# Designing a minibinder for methylmalonyl-CoA mutase

The target is methylmalonyl-CoA mutase from Actinomycetes.

Target sequence: MKSRFRCVLTTVESDSHIWNLVYLQMVIEEQGGEVRNLGACTPVEEVVRTVAEDRPDLLVVSSVNGDGSYGALEVLSALHERDLRVPCVVGGKLTTSVSAGDQARRELLAAGYTDVFLSDDAIANFVGFLNFGVAEGFASWKAQAAPLPPWADAAQAAEVS

Starting binder: MDYEKLSEDQREEVELLEAFLKLLGFDFEFFLEDGEIKVEIEGEEYPFNIAVLKLFYYRDEELYKEARKFIRENPEFMSF

In silico complex, binder last:
């Protein structure tokens, strides 16, 4: 069966984990994606070259070493230097705390990531994103606003209850 | 291979491949070469990351089905 979209899957140069990438490839393939998996410790220049050559529908960046947000910004910056405007998503364990994660999400979205998948429900949200992208095109996706500050969360919780 | 020279993350990654290769009954041996983890599987030598990718993207449908089951049964793989 021919694929419904083509995806490049990578990590950041500082991250040597491979098993999360194998898992993500399985998730993407289950949603009809054809995956080119670049593996662990991928140099930014290799990501850029692969995107330029393959012209994928989606770039997926994953990092689970707790320090991947800087590398994710490097990837996007390097793509922009070459005028490559592929929809890009990033997720995993990019930081070591929830508040740092919220800030990283805001920064990555502001830099131009299509969405950022953090937290316990990242995989479920990513699957929803893939289903949308197959039906509507990944560039049409609109990320939800970053989580509110803790004091706003208390106000919001009172409103909802 | 001297597992004490590996970081905690590297050891966990190697132990998962080791468990899968044992499950499948392959002959294998891990070793370090110039700081890189390598594995010999059934007489062929691979860098660690290449070995993982090749095992999970073989065109043997039965092997691929077992690989997917192995991933699902090991919850540390269930993160983005």
């Amino acid at each position: 069966m021919k694929s419904r979209f083509r995806c490049v899957l990578t990590t950041v140069e500082s991250d040597s984990h491979i098993w999360n990438l194998v898992y993500l490839q399985m998730v993407i393939e289950e949603q009809g994606g054809e995956v080119r998996n670049l593996g662990a410790c991928t140099p930014v220049e290799e990501v850029v070259r692969t995107v330029a050559e393959d012209r994928p529908d989606l770039l997926v960046v994953s990092s689970v070493n707790g320090d991947g947000s800087y590398g994710a910004l490097e990837v996007l910056s390097a793509l922009h230097e070459r005028d490559l405007r592929v929809p890009c998503v990033v997720g995993g364990k990019l930081t070591t705390s929830v508040s740092a994660g919220d800030q990283a999400r805001r920064e990555l979205l502001a830099a131009g990531y299509t969405d950022v998948f953090l937290s316990d429900d990242a995989i479920a949200n990513f699957v929803g994103f893939l289903n949308f992208g197959v039906a509507e095109g990944f560039a049409s996706w609109k990320a939800q606003a970053a989580p509110l500050p803790p004091w706003a969360d208390a106000a919001q919780a009172a409103e909802v209850s | 291979m001297d597992y004490e020279k590996l970081s905690e993350d590297q050891r966990e990654e190697v132990e998962l491949l080791e468990a899968f290769l044992k499950l499948l009954g392959f002959d294998f041996e891990f070793f370090l070469e110039d700081g890189e983890i390598k594995v010999e599987i059934e007489g062929e030598e691979y860098p660690f990351n290449i070995a993982v990718l090749k095992l999970f993207y073989y065109r043997d449908e039965e092997l691929y089905k077992e690989a997917r089951k192995f991933i699902r049964e090991n919850p540390e793989f269930m993160s983005f």

All structures and binding effects described here are predicted by computation, not measured.

## 1. L16E and L53F

Q: What do L16E and L53F do to the starting binder, our first parent?

A: The modelled interface deteriorates. In the parent, L16 rests on target W19, and L53 on target I18 and N37. The variant has no reliable pose, so any harm from the new charge or the larger ring is conjecture.

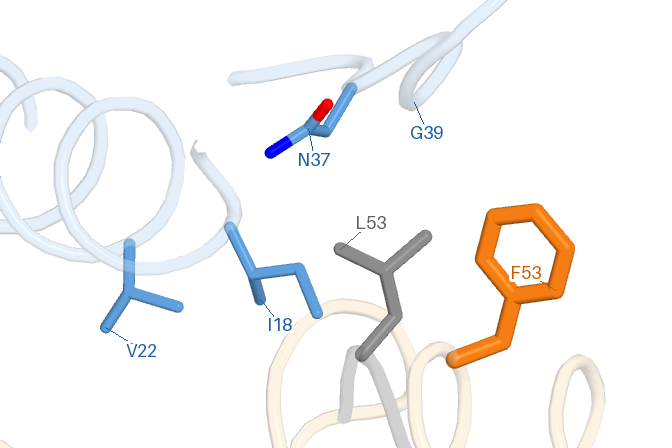
L53F, with the old side chain in gray, the new one in orange, and target I18, V22, N37 and G39 in blue. These views use one predicted model apiece and draw its polar contacts as dashes; the text counts only contacts that most of the models share.

## 2. L17R and Y64F

Q: How does L17R fare with Y64F?

A: This variant is less likely to bind, by the model, and cannot be placed confidently. Arginine brings charge where leucine touched target W19, while phenylalanine lacks the hydroxyl for Y64's hydrogen bond to target E29.

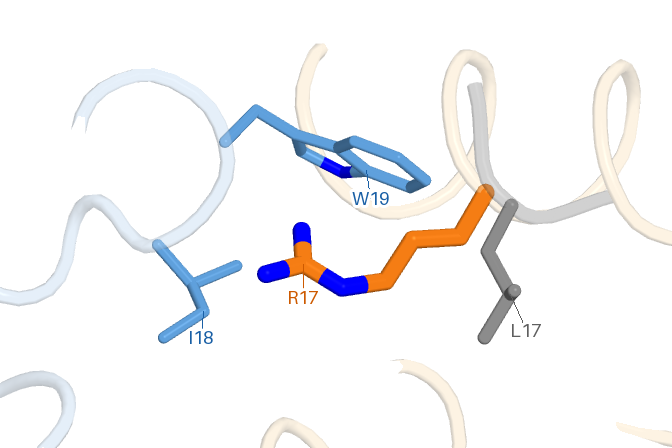
L17R near target I18 and W19, with the variant laid onto the parent's pose.

## 3. E13I and F77W

Q: What follows from E13I and F77W?

A: The modelled interface deteriorates, leaving no dependable pose. Both original residues touch target W19, and E13 also hydrogen-bonds to the target backbone at I18 and W19. Isoleucine's side chain cannot make those bonds, though the bulkier tryptophan may also matter.

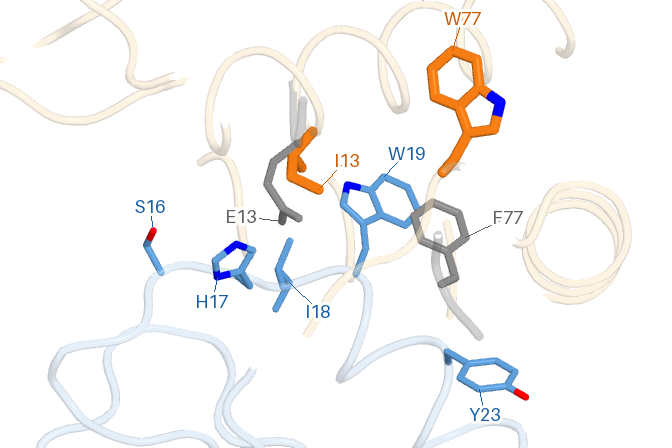
E13I and F77W superimposed on the parent's pose, with target S16, H17, I18, W19 and Y23.

## 4. E13N and I71A

Q: What about E13N with I71A?

A: By the model, binding is less likely. No clear pose emerges. Asparagine may fall short of the target backbone that E13 reaches, and alanine removes most of a side chain lying against target W19, V22, Y23 and M26.

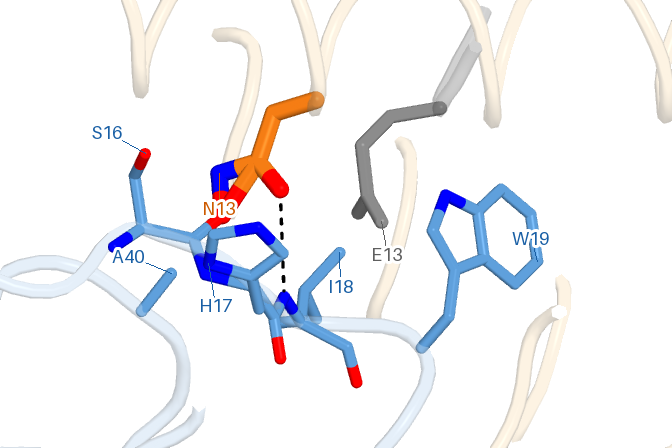
E13N beside target S16, H17, I18, W19 and A40.

## 5. Y64L and F80N

Q: How does the binder respond to Y64L and F80N?

A: Its modelled interface deteriorates, and its placement becomes uncertain. The parent's F80 occupies a largely hydrophobic target pocket that includes L24, V60, V90, F117 and F126, probably a poor home for polar asparagine. Leucine also cannot keep Y64's hydrogen bond to target E29.

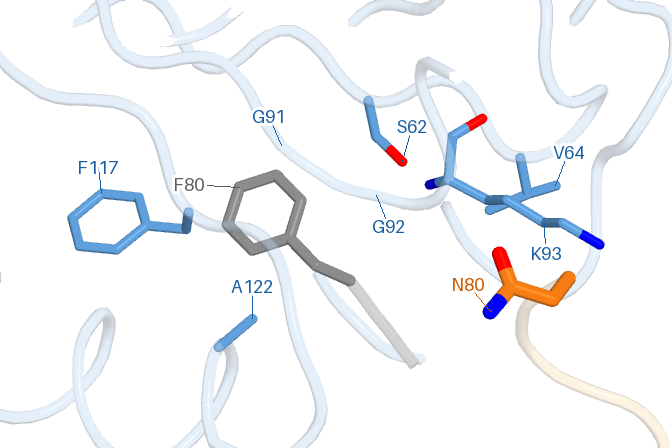
F80N laid onto the parent's pose, with target residues including S62, V64, G91 and F117.

## 6. P75E

Q: What does P75E do alone?

A: The modelled interface improves, making this the new parent. Proline, in binder helix 3, had no steady target contact, whereas glutamate lies against target Y23 and hydrogen-bonds to it. Nearby, the backbone of binder S79 gains a hydrogen bond to target N20. The added polar contacts plausibly explain the gain.

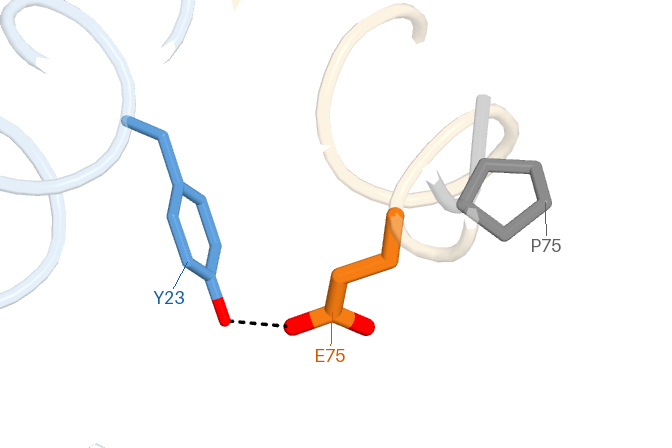
P75E next to target Y23.

## 7. L16V and L53M

Q: Where do L16V and L53M lead?

A: The variant is far less likely to bind, by the model. The leucines touched target W19 and I18, respectively. Both replacements remain hydrophobic, suggesting that shape matters too, but there is no trustworthy pose to show how.

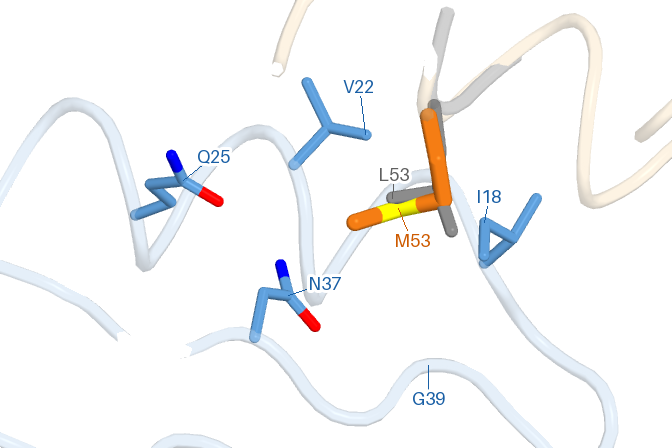
L53M among target I18, V22, Q25, N37 and G39.

## 8. L16Y

Q: What happens with only L16Y?

A: The modelled interface deteriorates sharply. Leucine's packing against target W19 gives way to an uncertain pose. This change alone is responsible, but the contacts do not explain why.

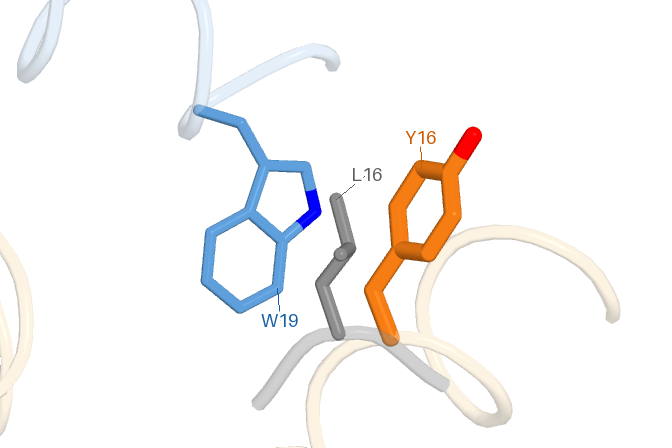
L16Y beside target W19.

## 9. N49S and F80N

Q: How do N49S and F80N compare with the parent?

A: They make binding less likely, by the model. Serine keeps position 49's contact with target I18, but N80 leaves the hydrophobic pocket and only grazes target N20, V64 and K93. Binder S79 also loses its hydrogen bonding to target N20. The vacated pocket is the likeliest cause.

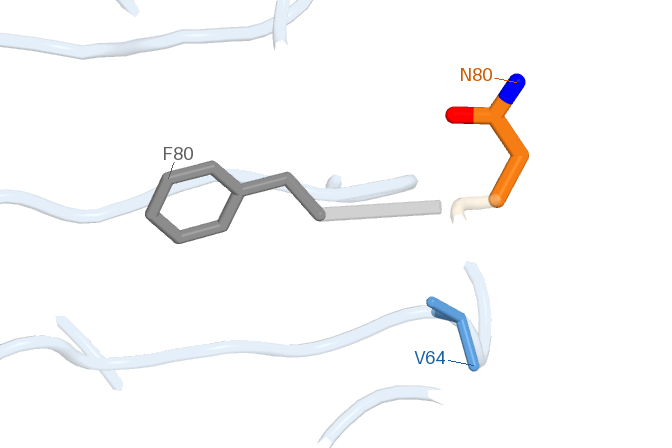
F80N near target V64, with the parent laid onto the new pose.

## 10. I71V and M78F

Q: What comes of I71V with M78F?

A: The modelled interface improves greatly, and both changes carry forward. The smaller V71 trades target V22 for W19 while keeping Y23 and M26. In the binder's terminal loop, F78 retains target W19 and Y23 and adds N20. A ring may suit those aromatic neighbors, but neither change is tested alone.

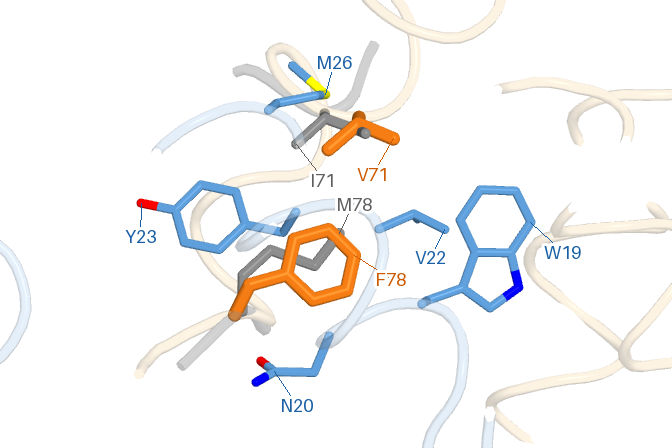
I71V and M78F with target W19, N20, V22, Y23 and M26.

## 11. F56V and R72K

Q: What is the effect of F56V and R72K?

A: Binding becomes much less likely, by the model. In helix 2, F56 covered target V22 and M26, while R72 in helix 3 touched M26 and formed a salt bridge with target E30. Neither replacement holds a steady target contact, perhaps because both are shorter.

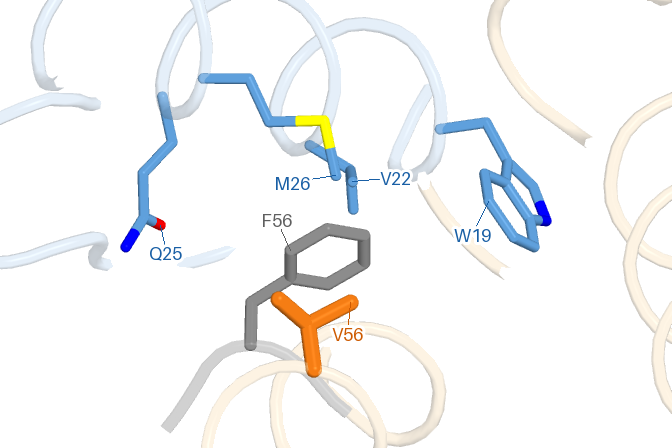
F56V facing target W19, V22, Q25 and M26.

## 12. Y64N and R72Q

Q: How do Y64N and R72Q fare?

A: The modelled interface is essentially unchanged in quality, so the parent stays. N64 loses the hydrogen bond to target E29. Q72 still touches target M26, but the salt bridges from binder positions 68 and 72 to target E30 disappear. These polar links appear dispensable here.

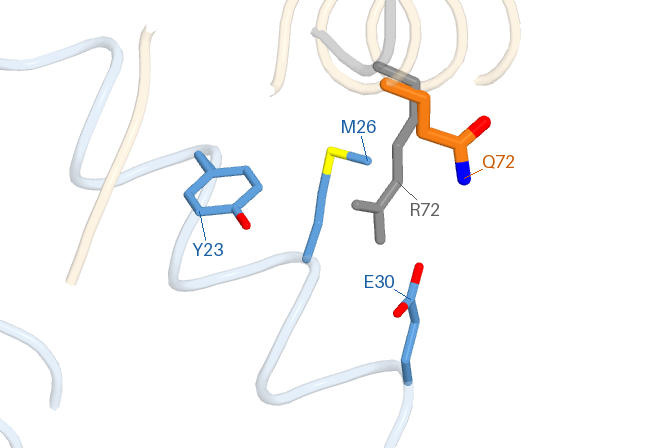
R72Q with target Y23, M26 and E30.

## 13. Y57F and R72N

Q: What if Y57F accompanies R72N?

A: The modelled interface deteriorates. Without its hydroxyl, residue 57 loses hydrogen bonds to the target backbone at V35 and N37 and settles against target V22, Q25, M26 and E29. N72 loses hold of target M26 and E30. Either change could be responsible.

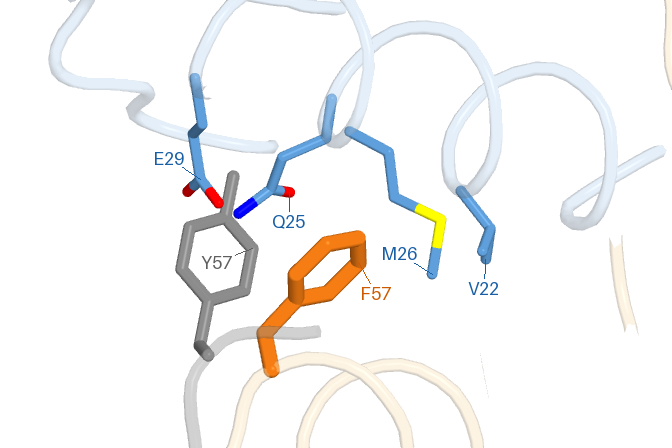
Y57F with target V22, Q25, M26 and E29, the parent overlaid on the new pose.

## 14. V52I and F56N

Q: What do V52I and F56N do together?

A: By the model, the variant is far less likely to bind. I52 keeps target W19 but loses I18 and V22, and N56 gives up target V22 and M26. Helix 2 probably needs to cover this hydrophobic surface closely.

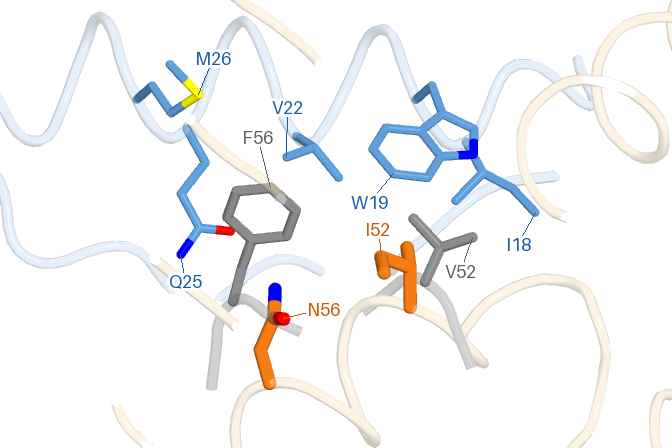
V52I and F56N with target I18, W19, V22, Q25 and M26.

## 15. E13D and R72K

Q: How does E13D fare with R72K?

A: The modelled interface deteriorates markedly, although both charges are preserved. K72 keeps the salt bridge to target E30 but loses M26. D13 still touches target H17 and W19, yet its shorter side chain no longer bonds to the backbone of I18 and W19. Lost reach is a plausible cause, though lysine may contribute.

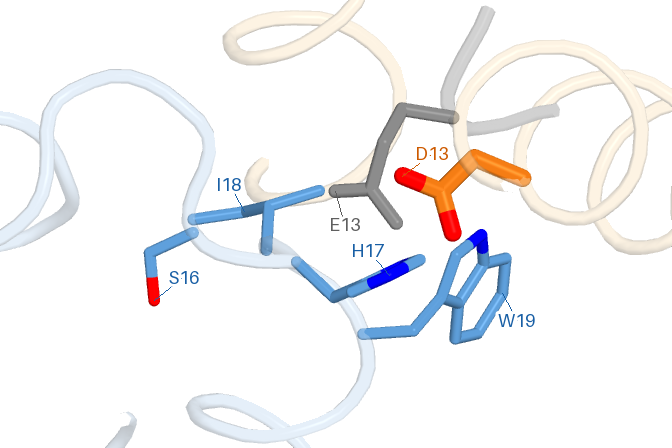
E13D beside target S16, H17, I18 and W19.

## 16. L16W and E61S

Q: What results from L16W and E61S?

A: The variant is more likely to bind, by the model, and becomes the parent. W16 lies against target W19 as leucine did, while loop position 61 has no steady target contact before or after. Elsewhere, binder L55 reaches target W19, R59 gains a salt bridge to target E29, and Y57 loses target N37. Tryptophan may offer broader packing, but tyrosine's result argues against a simple preference for rings, and E61S could act indirectly.

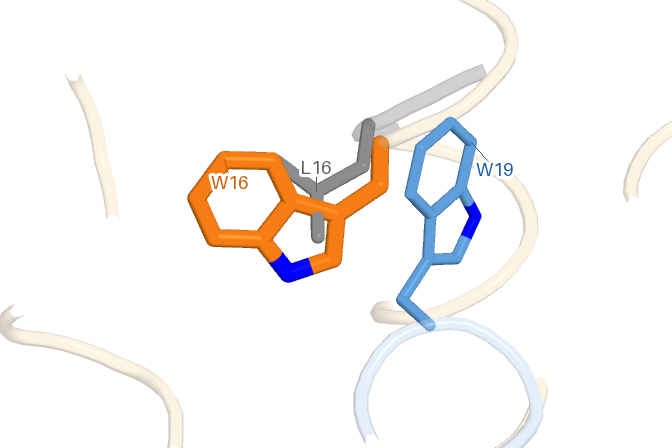
L16W beside target W19.

## What this target wants from a binder

The best design carries L16W, E61S, I71V, P75E and M78F and, by the model, is far more likely to bind than the starting binder.

Final binder: MDYEKLSEDQREEVEWLEAFLKLLGFDFEFFLEDGEIKVEIEGEEYPFNIAVLKLFYYRDSELYKEARKFVRENEEFFSF

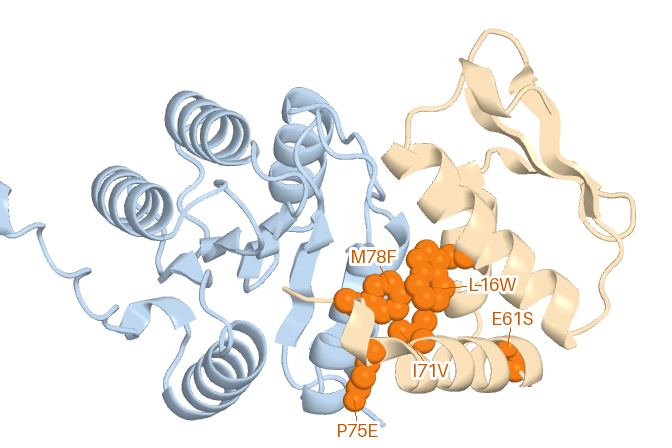
The final complex, with the target pale blue, the binder pale orange, and side chains that differ from the start as orange spheres.

The predictions favor hydrophobic cover over target I18, W19, V22, Y23 and M26, supplied by binder W16, L17, V52, L53, F56, V71 and F78. They also favor phenylalanine at binder position 80 to fill the pocket, and glutamate at 13 to reach the target backbone. Glutamate is preferred to proline at 75, although its contact with target Y23 does not persist in the final design.

Binder positions 64 and 72 can give up their bonds to target E29 and E30, though every variant that loses position 72's contact with target M26 fares worse. The predictions argue against tyrosine at binder position 16 and, less firmly because the changes came in pairs, against shortening E13, shrinking F56 or making F80 polar.